# Side-chain swaps in a minibinder for BtrW

BtrW is a bacterial serine/threonine protein kinase, and the sequence used here may cover just one domain of it. The binding site is built mostly from helices, with a loop region along one side. It mixes acidic, basic and hydrophobic side chains, and a 68-residue minibinder meets it with a four-stranded sheet.

Target sequence: MKELIIDATVENIEKVVEFVDEQLEKLECPMKAQMQIDIAIDELFGNIAHYAYKPEVGSAVVRVEVMENPLAVAVTFIDNGVPYDPLAAKDPDTTLSAEERQIGGLGIYMVKKSMDEISYEYQDGKNILKIRKNI

Starting binder: MFDREFQFFIGNLLIYAKTRKDSDGNTIVRILVLDDDGDIDPYQYQFSPTEEVSEENIERIIRRVVFQ

The two are predicted to dock like this:
Amino acid sequence: MKELIIDATVENIEKVVEFVDEQLEKLECPMKAQMQIDIAIDELFGNIAHYAYKPEVGSAVVRVEVMENPLAVAVTFIDNGVPYDPLAAKDPDTTLSAEERQIGGLGIYMVKKSMDEISYEYQDGKNILKIRKNI
Amino acid sequence: MFDREFQFFIGNLLIYAKTRKDSDGNTIVRILVLDDDGDIDPYQYQFSPTEEVSEENIERIIRRVVFQ
Repeated sequence: MKELIIDATVENIEKVVEFVDEQLEKLECPMKAQMQIDIAIDELFGNIAHYAYKPEVGSAVVRVEVMENPLAVAVTFIDNGVPYDPLAAKDPDTTLSAEERQIGGLGIYMVKKSMDEISYEYQDGKNILKIRKNI
Repeated sequence: MFDREFQFFIGNLLIYAKTRKDSDGNTIVRILVLDDDGDIDPYQYQFSPTEEVSEENIERIIRRVVFQ
């Protein structure tokens, strides 16, 4: 387990990606899975930066854990901001034209589809969002 | 540092892209492609400061990689 404590800002998204990638590279994570995780970080940490503490700046914890049977990586995002569940949005209808789908939710939907597990809870004043990807 | 979002079709492929400009003026582009089979394929690119970041240029990149 490795943790990063960092201000939840858009400017710090790339630092979070670099922190997680360092762990994935040690595991020889397949490039496809690594890129799916990186895009998930961009979406999920970006949501924390936009919503959790506005207009103030607060911190988040990013936790990376290695699981076995099967080999997997779990990434957990924890913040003390206002409750916000990014998974509550209704899934878009991907059979509609892009014009009809030009509303929020597509990004989080595609992230959800790319992960093996994703979950949200609010507990003890903390938003806790966890993703898992088999590698 | 400005985030931009793009959503569009290339044929039957649904494209979701986010862009982020870094401190050197380069733009990181992260892309998810949903195909007819429901598979999600990721792509990442970087535009130099002199390159235009647009739906047209993102489409051109994806067409090169996907449709060769």

All structures and outcomes here are computer predictions, and none has been confirmed by experiment. Each mutant carries one swap in the binder and is compared with the template, the best design up to that point.

## D3A

With D3A, the modelled interface is essentially unchanged, and the starting design remains the template. Binder Asp3, on the first strand, only grazes the target's Val10 and His50. Alanine makes no lasting contact, while binder Arg20 picks up a contact with Val10. The aspartate seems to contribute too little to be missed.

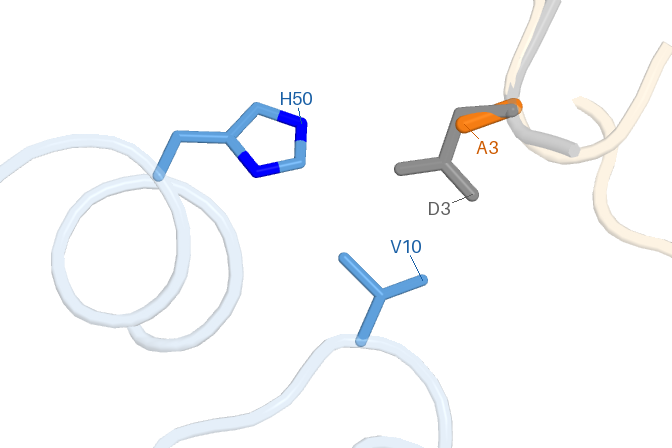
D3A beside target Val10 and His50, with the old side chain in gray, the new one in orange and target residues in blue. Here and below, any dashes link polar atoms that lie close in one sampled model; the discussion ignores those that don't recur across predictions.

## R20I

R20I is predicted to impair binding and is set aside. From the second strand, binder Arg20 lies against target Ile13 and Glu14 and forms salt bridges with Glu14 and Asp42. Isoleucine keeps the packing but has no charge to pair with either acid, and binder Lys18 also loses its bridge to Asp42. A new hydrogen bond from binder Ser23 to target Glu18 apparently cannot make up for the missing ion pairs.

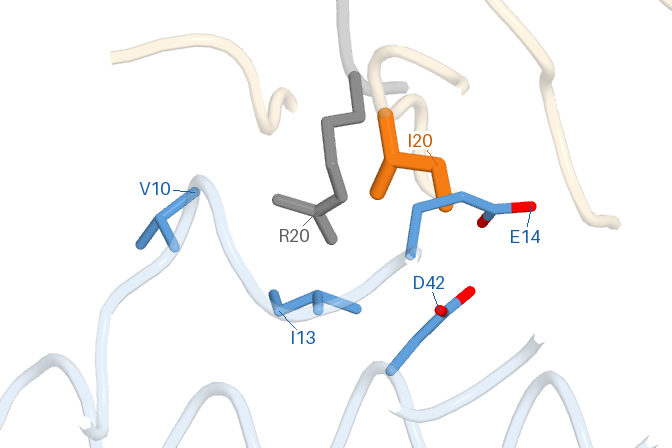
R20I with target Val10, Ile13, Glu14 and Asp42.

## R30E

The R30E mutant shows a large predicted loss. Binder Arg30, on the third strand, also bridges target Glu14 and Asp42, and rests against Ile39. Glutamate still touches Ile39 but puts a negative charge near target Asp38 and Asp42, while binder Arg20 loses its own bridge to Asp42. Trading attraction for repulsion is the likely cause, and the template keeps its arginine.

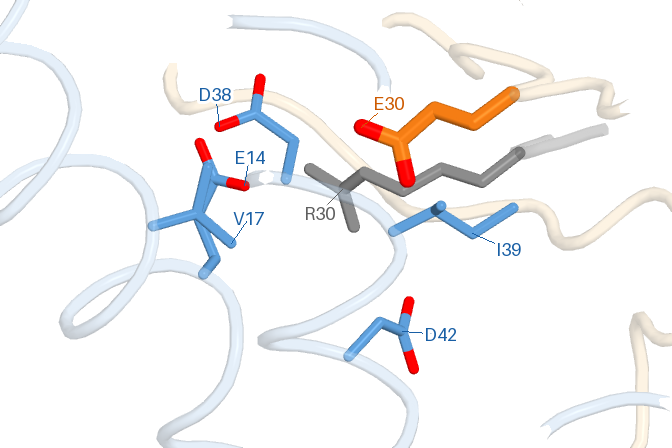
R30E among target Glu14, Val17, Asp38, Ile39 and Asp42.

## M1Y

The predicted effect of M1Y is neutral, so methionine stays. Binder Met1 sits in a loop at the start of the chain and leans on target Glu11. Tyrosine does the same, and its ring and hydroxyl find no further partner.

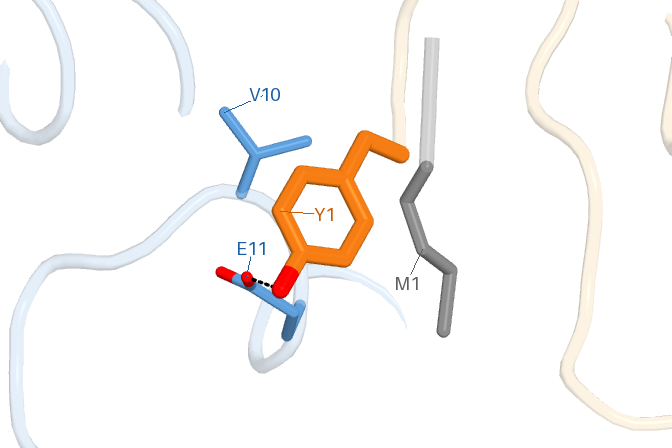
M1Y next to target Val10 and Glu11.

## Q44S

The modelled interface deteriorates with Q44S, and the swap is dropped. Binder Gln44, on the fourth strand, brushes target Met35 and Asp38, whereas the shorter serine brushes only Met35. Such faint contacts do not readily explain the result.

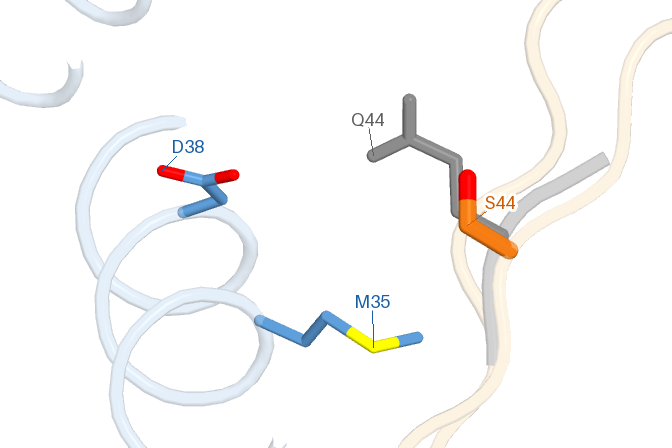
Q44S near target Met35 and Asp38.

## R30Q

For R30Q the predicted effect is strongly negative, and the template stands. Glutamine keeps the contact with target Ile39 but gives up the salt bridges from binder Arg30 to Glu14 and Asp42. Unlike glutamate, it brings no repelling charge, yet the loss is still large. This suggests that removing the arginine's ion pairs is costly in itself.

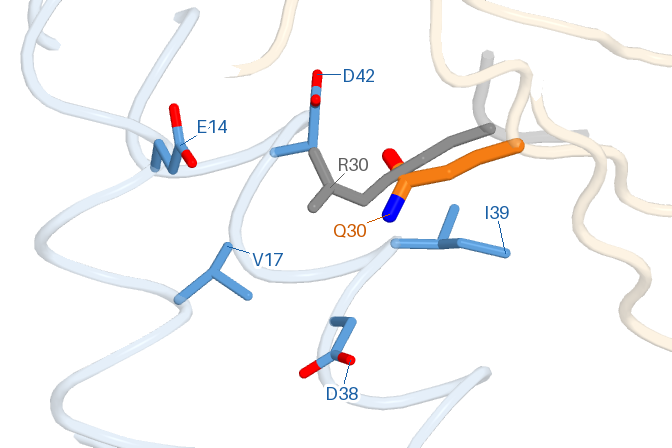
R30Q among target Glu14, Val17, Asp38, Ile39 and Asp42.

## Q7L

Q7L gives a predicted loss and is not kept. Binder Gln7, on the first strand, rests on target Leu106, which looks like a natural partner for leucine. That contact survives, but others go: binder Leu14 parts from target Thr94, Tyr16 from Leu106, and Ile28 from Glu14. The branched, nonpolar side chain may shift how the sheet sits.

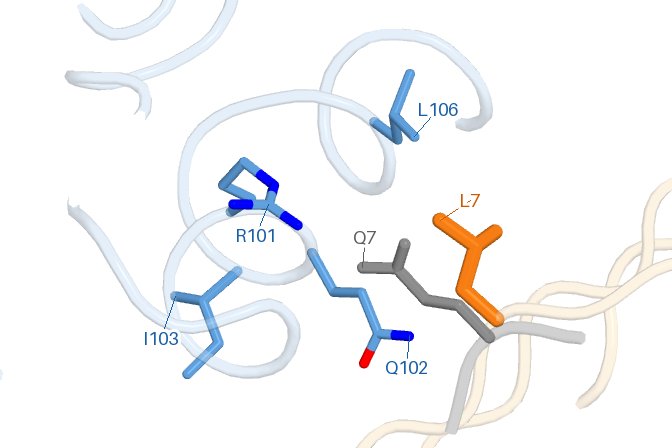
Q7L with target Arg101, Gln102, Ile103 and Leu106.

## L34V

L34V is predicted to weaken binding, so leucine remains. Binder Leu34 extends from the third strand to Thr94 in the target's loop. The shorter valine touches target Met110 instead, and binder Phe9 loses contact with Ser97 in that same loop. Leucine's extra reach may help hold the loop against the binder.

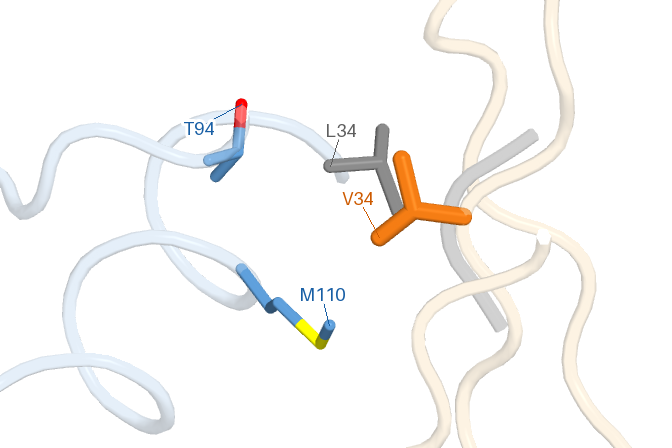
L34V with target Thr94 and Met110.

## R20E

The predicted effect of R20E is negative, leaving the template as it is. Glutamate touches target Glu14 and Asp42, but now matches their charge where binder Arg20 formed salt bridges. The contact with target Ile13 also disappears. Isoleucine and glutamate both remove the positive charge, which is probably the common source of their losses.

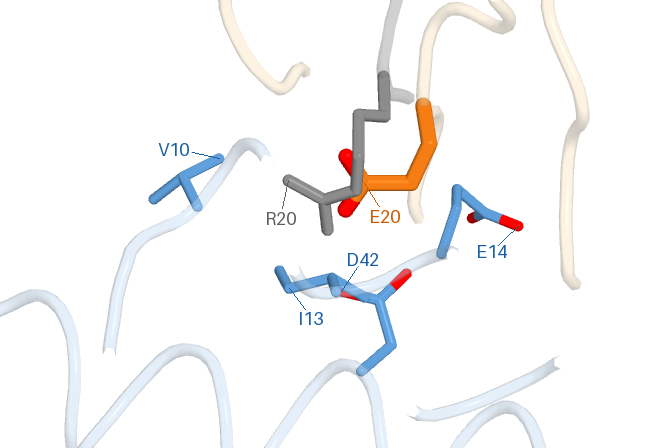
R20E with target Val10, Ile13, Glu14 and Asp42.

## P42H

With P42H the modelled interface deteriorates sharply, and the mutant is discarded. Binder Pro42, on the fourth strand, nestles against target Lys32, Met35 and Gln36. With histidine there, the binder can no longer be placed reliably, so there are no new contacts to interpret. Proline is compact and restricts the backbone, and either property could matter so close to the backbone hydrogen bond between binder Ile40 and target Gln36.

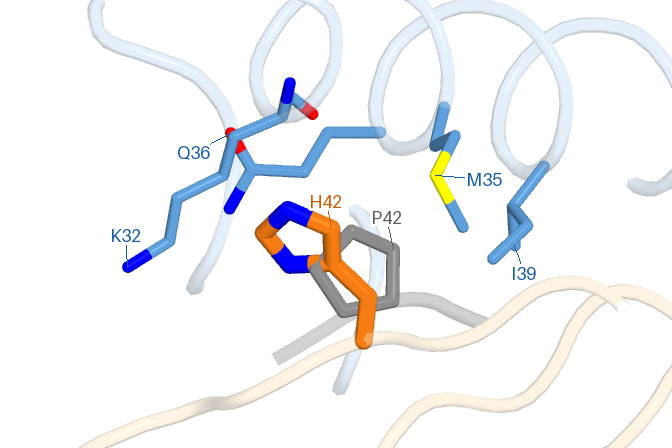
P42H with target Lys32, Met35, Gln36 and Ile39.

## D22L

D22L is predicted to improve binding and becomes the new template. Binder Asp22, on the second strand, has no stable contact with the target. Leucine settles against target Glu14, while binder Ile28 loses its contact with that residue. A glutamate has a nonpolar stem that leucine can cover, and the swap also removes a negative charge near an acidic surface. Either could account for the gain.

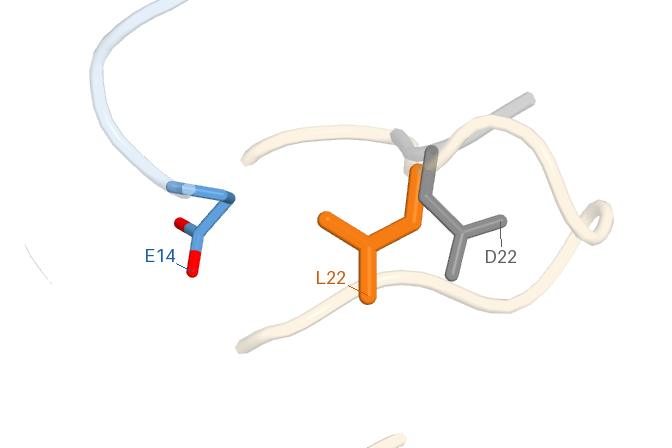
D22L beside target Glu14.

## R30Y

On the D22L template, R30Y brings a large predicted loss and is not carried forward. Tyrosine lies against target Asp38, Ile39 and Asp42, but cannot reproduce the salt bridges of binder Arg30. Binder Arg20 also loses its bridge to Glu14, and Lys18 its hydrogen bond to the Asp42 backbone. New hydrogen bonds from binder Gln7 to target Arg101 and from Ser23 to Glu14 do not compensate. Acidic, neutral polar and aromatic replacements all fare much worse, which points to a need for positive charge here.

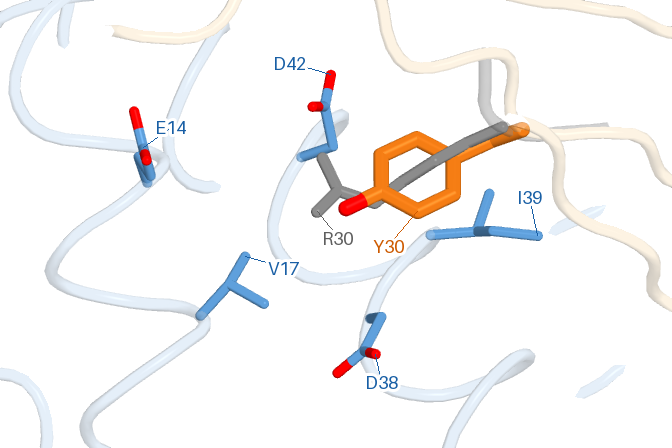
R30Y among target Glu14, Val17, Asp38, Ile39 and Asp42.

## L32K

L32K is predicted to impair binding severely, so the template keeps leucine. Binder Leu32, on the third strand, sits against the hydrophobic target residues Ile39 and Met110. Lysine touches both too, but its charge gains no salt bridge, and binder Lys18 loses its hydrogen bond to the backbone of target Asp42. Burying an unpaired charge among nonpolar groups is the probable cost.

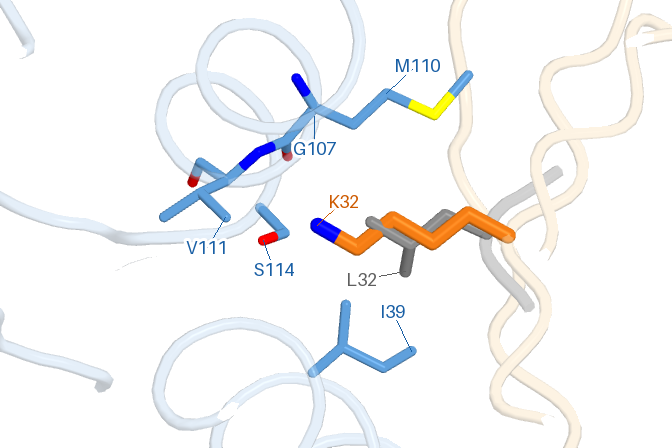
L32K with target Ile39, Gly107, Met110, Val111 and Ser114.

## Q7E

Q7E makes no appreciable predicted difference, and glutamine stays. Glutamate preserves the contact of binder Gln7 with target Leu106 and adds a salt bridge to Arg101, while binder Leu14 loses touch with that arginine. The two changes may cancel. Taken with Q7L, this suggests that the position prefers a slim side chain with a polar tip, charged or not.

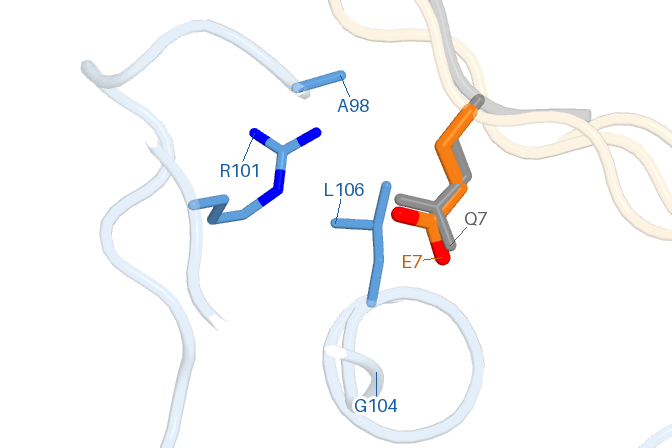
Q7E with target Ala98, Arg101, Gly104 and Leu106.

## D3E

The modelled interface improves with D3E, which joins D22L in the template. Where binder Asp3 only skims target Val10 and His50, glutamate lies against the valine and hydrogen bonds to the histidine. The gain comes even though its charge sits near target Asp42. One extra methylene seems to supply the reach that aspartate lacks, which would also explain why alanine made no difference.

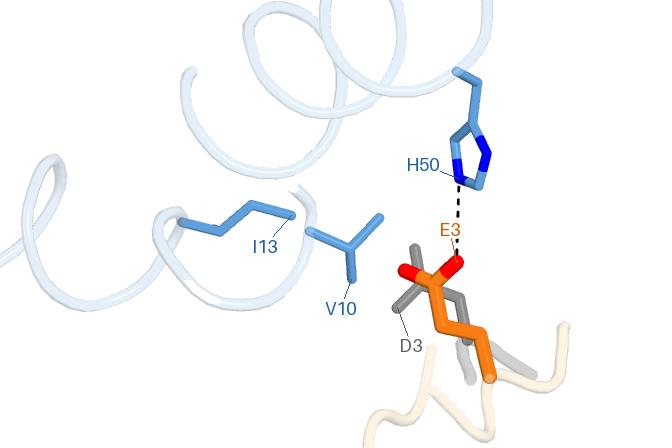
D3E with target Val10, Ile13 and His50.

## Y16Q

Predicted binding holds about level with Y16Q, so tyrosine is retained. Binder Tyr16, on the second strand, hydrogen bonds to target Glu43 and covers Leu106, Gly107 and Met110. Glutamine loses the hydrogen bond but keeps that packing. Elsewhere, binder Leu32 gains a contact with target Val111, Glu5 comes near the like-charged Glu43, and Phe9 and Leu14 part from Ser97 and Arg101, respectively. Neither the ring nor its hydrogen bond appears essential.

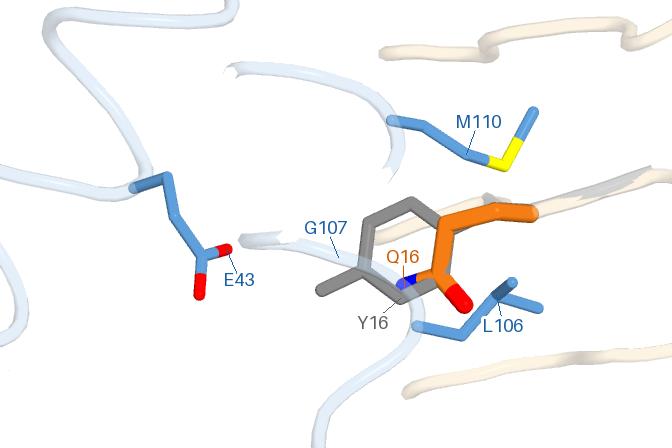
Y16Q with target Glu43, Leu106, Gly107 and Met110.

## The D3E/D22L design

The best design overall is D3E/D22L. It shows a large predicted gain over the starting binder, and its interface is modelled with confidence.

Final binder: MFEREFQFFIGNLLIYAKTRKLSDGNTIVRILVLDDDGDIDPYQYQFSPTEEVSEENIERIIRRVVFQ

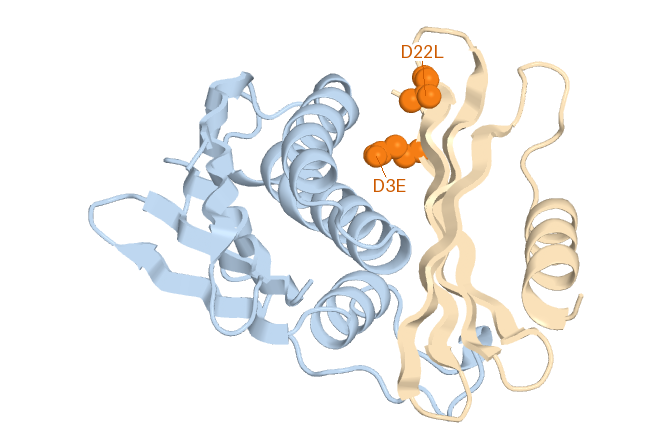
The whole final complex, with the target in pale blue, the binder in pale orange and the D3E/D22L side chains as orange spheres.

## What BtrW wants from a binder

The predictions favor positive charge facing the target's Glu14, Asp42 and Glu43. Binder Arg30 is the more sensitive of the arginines tested, and Arg20 also suffers when made neutral or acidic. Binder Lys18 bridges Asp42 and Glu43 in the models, though it was never swapped.

Beside this acidic patch, they favor hydrophobic side chains: binder Leu32 against target Ile39 and Met110, and Leu34 with enough length to reach Thr94. Binder Pro42 is best preserved against target Lys32, Met35 and Gln36, and Gln44 does better than serine for unclear reasons. A polar tip suits binder position 7, while positions 1 and 16 each tolerate the alternative tried.

The predicted gains come from positions that started with little or no contact: glutamate at binder position 3 reaches target Val10 and His50, and leucine at 22 covers Glu14. The changes to avoid are removing either of those arginines, placing a charge at 32, putting leucine at 7, shortening Leu34 and replacing Pro42 with a bulky residue such as histidine.